# Reshaping an antibody against a bacterial DUF4160 protein

A tyrosine on one strand of this bacterial DUF4160 domain-containing protein sat among side chains from both halves of the starting antibody Fv. Every structure and outcome here came from computer prediction, with no laboratory measurement.

The target: MAKVLREQGFRAVVYPNDHRPAHVHVIEAESEAVFDLHCPGGPPALRENYGFSRQDLRKIETILSRQITDICERWRAIHGAA

The starting design: VH: EVQLVESGGGLIQPGGSLRLSCAASGLTISDYKMSWVRQAPGKGLEWVSVILYDGRAFYADSVKGRFTISRDNSKNTLYLQMNSLRAEDTAVYYCARLRRGLDSWGQGTLVTVSS VL: DIQMTQSPSSLSASVGDRVTITCQASQDINRSLNWYQQKPGKAPKLLIYDASTLHTGVPSRFSGSGSGTDFTFTISSLQPEDIATYYCQQGLSVPFTFGQGTRLEIK

Structure prediction before any mutation:
Amino acid sequence: MAKVLREQGFRAVVYPNDHRPAHVHVIEAESEAVFDLHCPGGPPALRENYGFSRQDLRKIETILSRQITDICERWRAIHGAA
Amino acid sequence: EVQLVESGGGLIQPGGSLRLSCAASGLTISDYKMSWVRQAPGKGLEWVSVILYDGRAFYADSVKGRFTISRDNSKNTLYLQMNSLRAEDTAVYYCARLRRGLDSWGQGTLVTVSS
Amino acid sequence: DIQMTQSPSSLSASVGDRVTITCQASQDINRSLNWYQQKPGKAPKLLIYDASTLHTGVPSRFSGSGSGTDFTFTISSLQPEDIATYYCQQGLSVPFTFGQGTRLEIK
């Protein structure tokens, strides 16, 4: 797996075997969320949530939005155009 | 062709335990999220549990602490360990593969919890 | 937990009719909404995921739309084999709750 960012205890990862549409897995402790990226400019949108609170999901969305250009370039480097 | 076959259902008294199995063919069970869904007779569908590829598991509140989802990758089989069974647990239990939605289902196995 | 409310609980329609079933989520679920068909005595079958995407092999007379909290499932021209109970399910957040179901009968 390719780590895309680490911020405020959250890890965002892109797996080599992931498929379109472009997305990222956000992991902290026992929780995971999947966000569709909507590359190139977002906005990131929650697709699946396993255990994060609404407050945490809002924080994650803000972090991903801020860094969306870099995250989308990382997706493209791994999987090609999204 | 993907096939999921549940087994292990039956009649059990309240407070008893059962283990359900879901044997998979046509897919490698460790590559997917897997779920249990149940349906009480004449009622709607109720999500029970999911296991992620790395073994993290999540449960409906009604079964949390009593049910455990697991899998044995060498046997390509999903399990549901059900302890402290109650009458309310009476249902057909389905295993299903979770991708975008629950896109492959077994035919179910009936669990009846009755005195 | 996210509550899913379907309407109607049951309906009767004639072959060839347009049939519409609605599903409302108690909170915003984006497009993470699935539709299933269950015939009597059978396991459920996925028809639609992500609100509007047809699962492989599903006839084109089935469609879905919506986003947020309000979703619609449509059969454009009802066929005799469409007798079933239909369920929506939110796929956004555990627990992945189902609607209570809609039983469809042919007149």

Numbering runs sequentially along each chain. Antibody residues are marked VH or VL, and unmarked residues are the target's.

That tyrosine, Tyr50, ended a strand running from Leu46, which met VL CDR-L3 through backbone hydrogen bonds at Asn49. VH Lys33 paired with Glu48, and VH Arg56 with Glu32 on another strand. A loop containing Asp18, His19 and Arg20 lay nearby.

1. Given VH K33R and VL F96W, the antibody was predicted to bind better. In CDR-H1, arginine kept the salt bridge to Glu48 but gave up lysine's contacts with Tyr50. In CDR-L3, tryptophan offered Tyr50 a broader ring than phenylalanine had. VH Tyr53 also reached Tyr15. Both substitutions were carried forward, though neither could be credited alone.

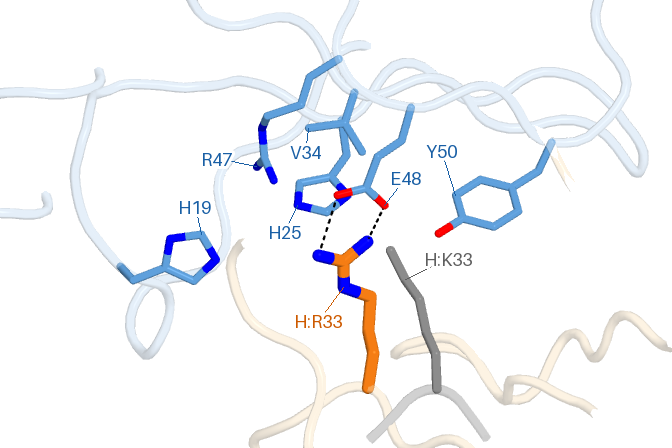
VH K33R near Arg47, Glu48 and Tyr50, with the old side chain gray, the new one orange and target residues blue. Only one of the repeated predictions is pictured each time, with dashes for its possible hydrogen bonds; only those that persist from model to model count as bonds in the text.

2. The computed effect of VL S32I was neutral. This CDR-L1 position traded a hydrogen bond to the Arg47 backbone for nonpolar contact with that residue, and VL Asp50 gained a salt bridge to it. Gains and losses may have balanced, and serine stayed.

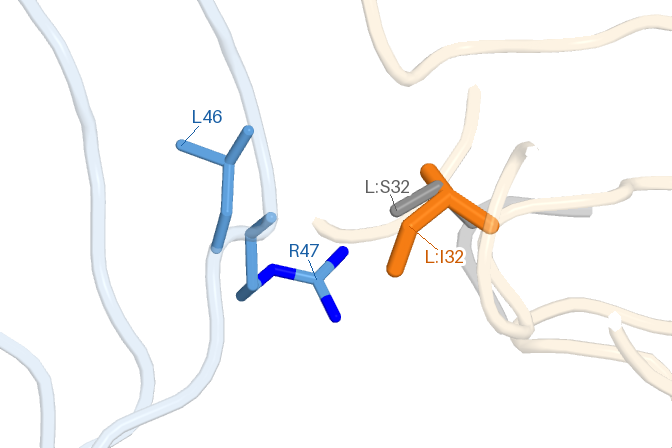
VL S32I beside Leu46 and Arg47.

3. For this antibody, VH R100M made no real difference to predicted binding. Methionine kept the CDR-H3 contacts with Pro21 and Arg47. Removing the charge cost a salt bridge to Asp36 but presumably relieved repulsion from Arg47. The substitution was not kept.

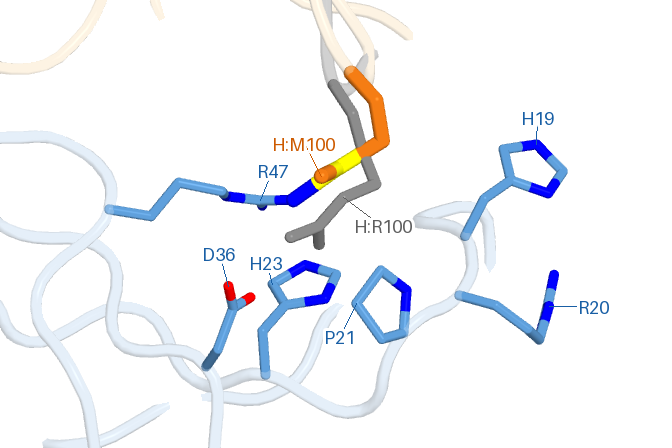
VH R100M near Pro21, Asp36 and Arg47.

4. With VH R99L, the antibody was expected to bind about as well as the best design so far. Arginine had rested against His19, whereas leucine only grazed Glu48. The old CDR-H3 contact apparently contributed little, but with no gain, arginine remained.

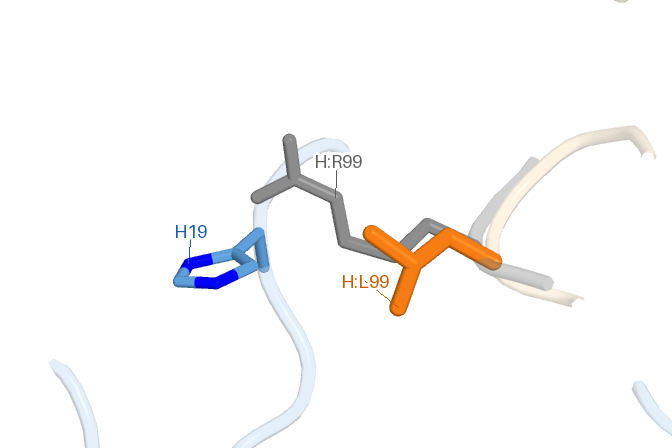
VH R99L beside His19.

5. VH R56H with VH R99H was unfavorable for predicted binding, and was dropped. VH His99 added a hydrogen bond to His19. In CDR-H2, however, VH His56 touched Glu30 and lost arginine's salt bridge to Glu32 and hydrogen bond to the Ser31 backbone. That shorter, mostly uncharged side chain was the likelier culprit.

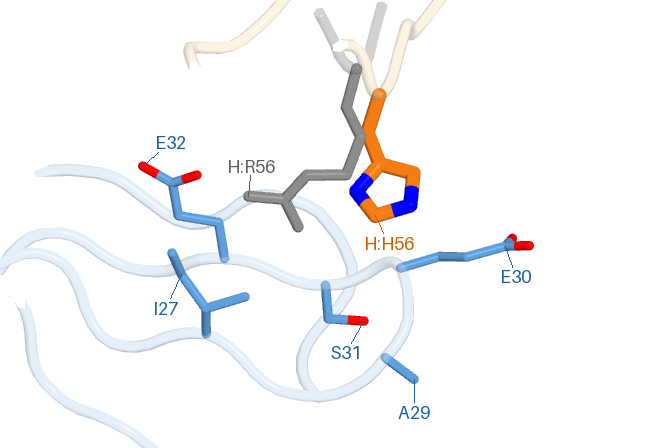
VH R56H near Glu30, Ser31 and Glu32.

6. VH L98M hindered binding in the model. Leucine in CDR-H3 had only brushed Glu48 and Tyr50. Methionine made fuller contact with Glu48, while VH Tyr53 lost some contact with Asp18. The contacts offered no clear explanation, and leucine stayed.

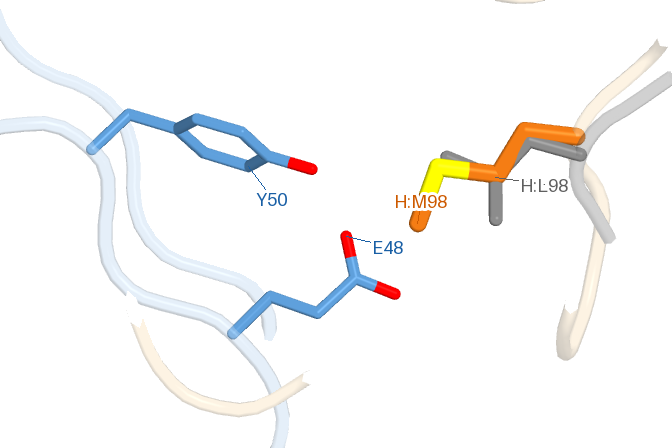
VH L98M near Glu48 and Tyr50.

7. Given VH R99Y, VH R100M and VL S93H, the antibody was predicted to bind better. VH Tyr99 lay against Asp18 and Arg20 and hydrogen-bonded to the His19 backbone, while VH Met100 also met Arg20. VL His93 hydrogen-bonded to Asn49, which serine had by then scarcely reached, and VL Asp50 paired with Arg47. Shedding positive charge near the target's arginines plausibly helped, although VH R100M alone had been neutral. This became the best design so far.

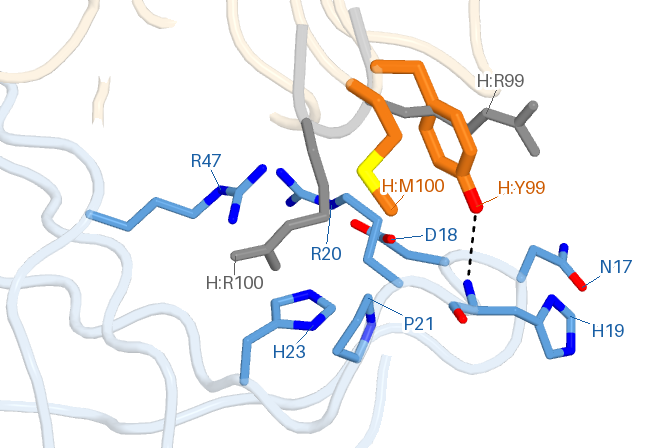
VH R99Y and VH R100M near Asp18, His19, Arg20 and Arg47.

8. The computed effect of VH F58I with VH Y99F was unfavorable. VH Phe99, lacking a hydroxyl, touched His19 but lost the backbone hydrogen bond and the contacts with Asp18 and Arg20. VH Ile58 in CDR-H2 still met Tyr50, but VH Val50 no longer did, and VH Arg33 lost a hydrogen bond it had made there. Either substitution could have been responsible, and both were discarded.

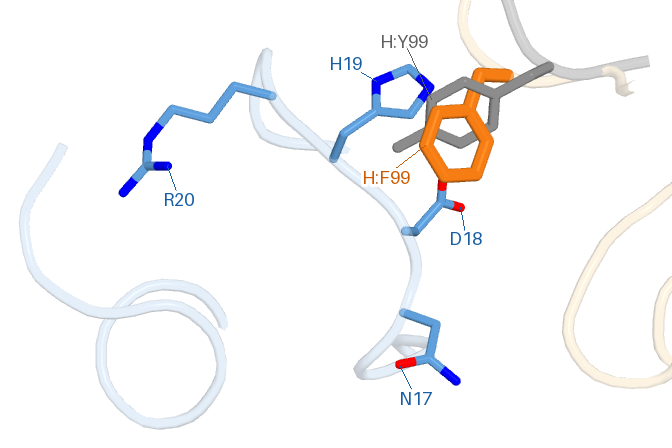
VH Y99F beside Asp18, His19 and Arg20.

9. For this antibody, VH L98I weakened predicted binding. Isoleucine lost even leucine's faint contacts, and VH Arg56 left Ile27. Since methionine had also fared worse, leucine may have suited the shape of CDR-H3, and it was retained.

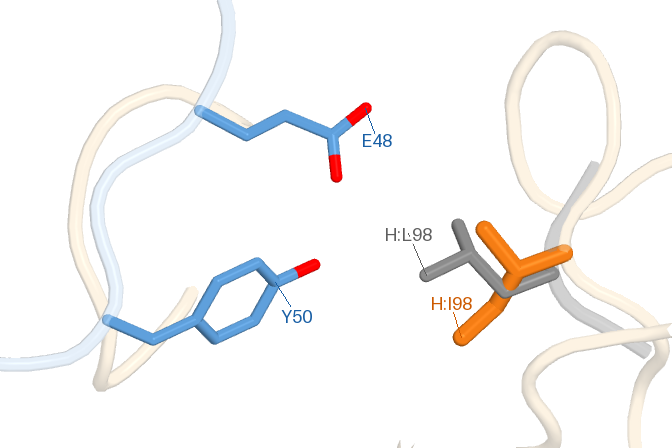
VH L98I near Glu48 and Tyr50.

10. With VH L52F and VH Y53L, the antibody was expected to bind far worse. In CDR-H2, VH Phe52 kept leucine's partners, Glu32 and Tyr50, though its bulk may have displaced VH Arg33 and VH Val50 from Tyr50. VH Leu53 still touched Tyr15 but lost tyrosine's contact with His25 and hydrogen bond to Asp18. Neither was kept.

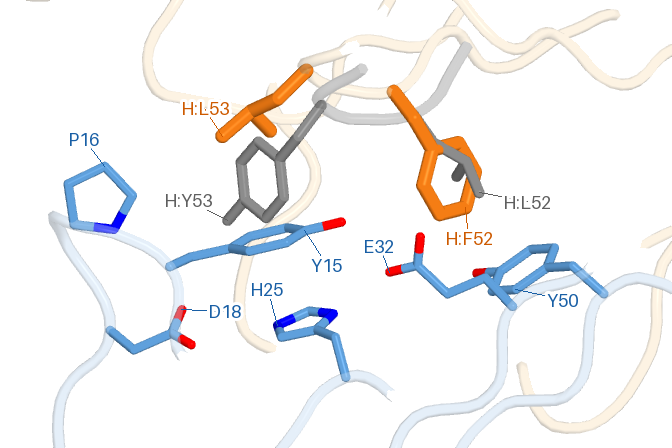
VH L52F and VH Y53L near Tyr15, Asp18, His25, Glu32 and Tyr50.

11. VH Y99E, VL D50Q and VL V94Y together were strongly unfavorable for predicted binding. VH Glu99 abandoned the Asp18 to Arg20 loop, and uncharged VL Gln50 in CDR-L2 touched Arg47 without a salt bridge. VL Tyr94 preserved valine's contacts with Asn49 and Tyr50, but VH Arg33 and VH Val50 again lost hold of Tyr50. The blame could not be divided, and the variant was dropped.

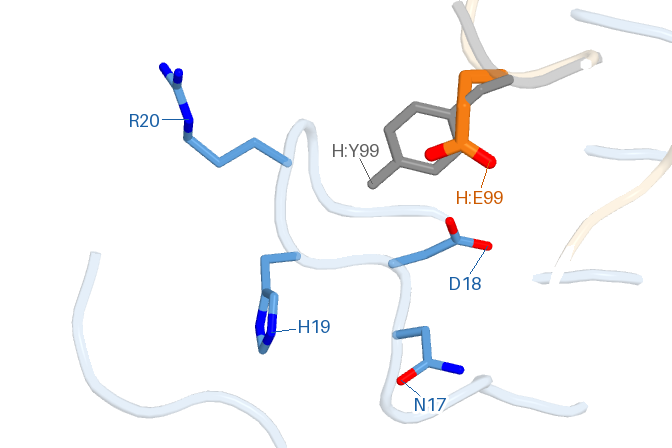
VH Y99E beside Asp18, His19 and Arg20.

12. The combination of VH R56K, VH F58I and VL L92R hindered binding in the model. Lysine kept the positive charge but lost the Glu32 salt bridge, bonding to the backbone of Glu28 and Ala29. VH Ile58 hardly reached Tyr50. VL Arg92 kept the backbone bond to Asn49 but lost leucine's contact with Arg47. Any of these losses might have mattered, and the variant was set aside.

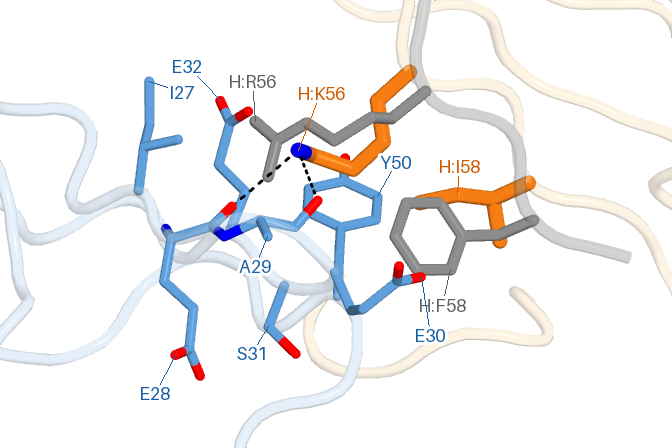
VH R56K and VH F58I near Glu28, Ala29, Glu32 and Tyr50.

13. Given VH F58H, the antibody was predicted to bind about the same. Histidine stayed against Tyr50 and added a hydrogen bond to the Glu30 backbone. A flat ring of similar size seemed an adequate substitute, but phenylalanine remained.

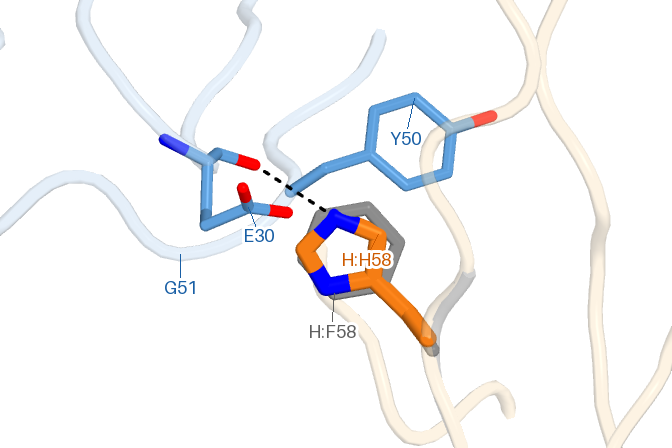
VH F58H near Glu30 and Tyr50.

14. The computed effect of VH Y53V was unfavorable. Valine made only glancing contact with Tyr15 and lost both His25 and the hydrogen bond to Asp18. This isolated substitution suggested that tyrosine's reach and hydroxyl were useful, in keeping with variant 10. Tyrosine stayed.

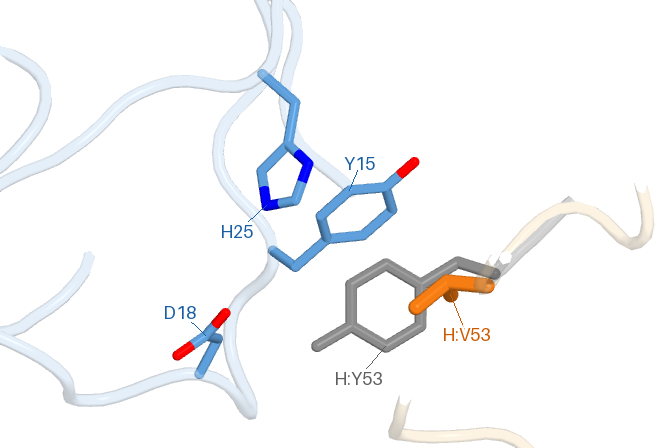
VH Y53V near Tyr15, Asp18 and His25.

15. For this antibody, VH F58W, VL L92D and VL H93L sharply weakened predicted binding. The original residues had met Tyr50, Leu46 and Arg47, and Asn49, respectively. The variant could not be placed reliably on the target, so its contacts could not explain the result. It was discarded.

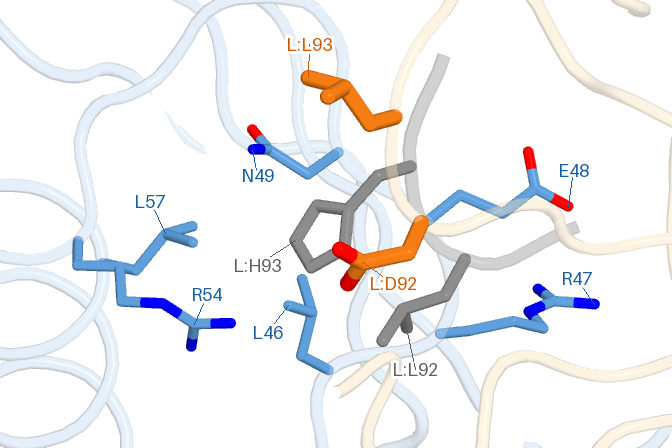
VL L92D and VL H93L near Leu46, Arg47 and Asn49.

16. With VL S32R, the antibody was expected to bind no differently. Arginine preserved serine's hydrogen bond to the Arg47 backbone and gained a salt bridge to Glu48, but brought positive charge close to Arg47. Attraction and repulsion may have cancelled, and it was not adopted.

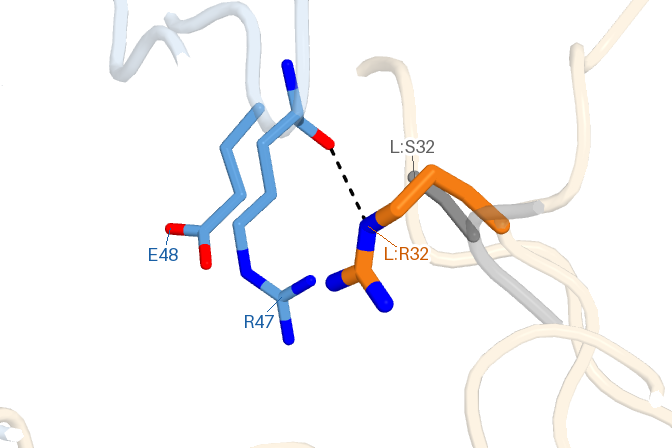
VL S32R beside Arg47 and Glu48.

17. VL S32I was favorable for predicted binding this time, and was kept. Isoleucine again replaced the backbone hydrogen bond with nonpolar contact to Arg47. VH Met100 now joined it there, and VH Tyr53 added contact with Asp18. The substitution had been neutral when VH position 100 held arginine, so it may have needed less positively charged surroundings.

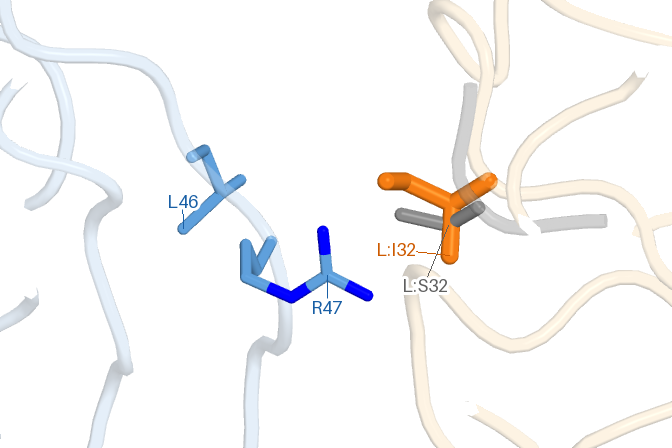
VL S32I beside Leu46 and Arg47.

Variant 17 was the best overall, with a confidently modelled interface and far better predicted binding than the start. It carried VH K33R, R99Y and R100M, and VL S32I, S93H and F96W.

The final design: VH: EVQLVESGGGLIQPGGSLRLSCAASGLTISDYRMSWVRQAPGKGLEWVSVILYDGRAFYADSVKGRFTISRDNSKNTLYLQMNSLRAEDTAVYYCARLYMGLDSWGQGTLVTVSS VL: DIQMTQSPSSLSASVGDRVTITCQASQDINRILNWYQQKPGKAPKLLIYDASTLHTGVPSRFSGSGSGTDFTFTISSLQPEDIATYYCQQGLHVPWTFGQGTRLEIK

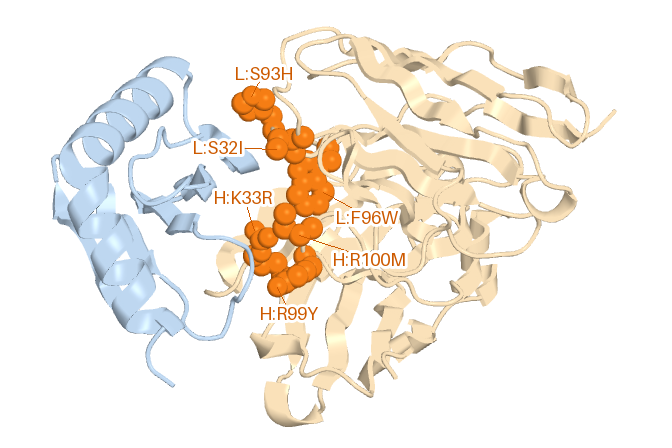
The final complex, with the target pale blue, the antibody pale orange and side chains that differ from the start as orange spheres.

## What the target wants

The predictions favored enclosing Tyr50 with nonpolar side chains: VH Val50, VH Leu52, VL Val94, VL Trp96 and a ring at VH position 58, either phenylalanine or histidine. Along the same strand, VL Leu92 and VL Val94 held Asn49 through backbone hydrogen bonds, with VL His93 adding another bond.

The best design met the acids Glu48 and Glu32 with VH Arg33 and VH Arg56. Around Arg47 and Arg20, the predictions favored the nonpolar VL Ile32 and VH Met100 in combination, with VL Asp50 as a counter-charge. Tyrosines at VH positions 53 and 99 supplied both rings and hydrogen bonds to the region from Tyr15 to His25.

The clearest things to avoid were shrinking VH Tyr53 and swapping VH Leu98 for methionine or isoleucine, each predicted to hurt on its own. Replacing VH Arg56 or VH Tyr99, putting isoleucine at VH position 58 and charging VL position 92 also accompanied weaker predicted binding, though only alongside other substitutions. Extra positive charge beside Arg47 brought no predicted gain, even when it formed a salt bridge.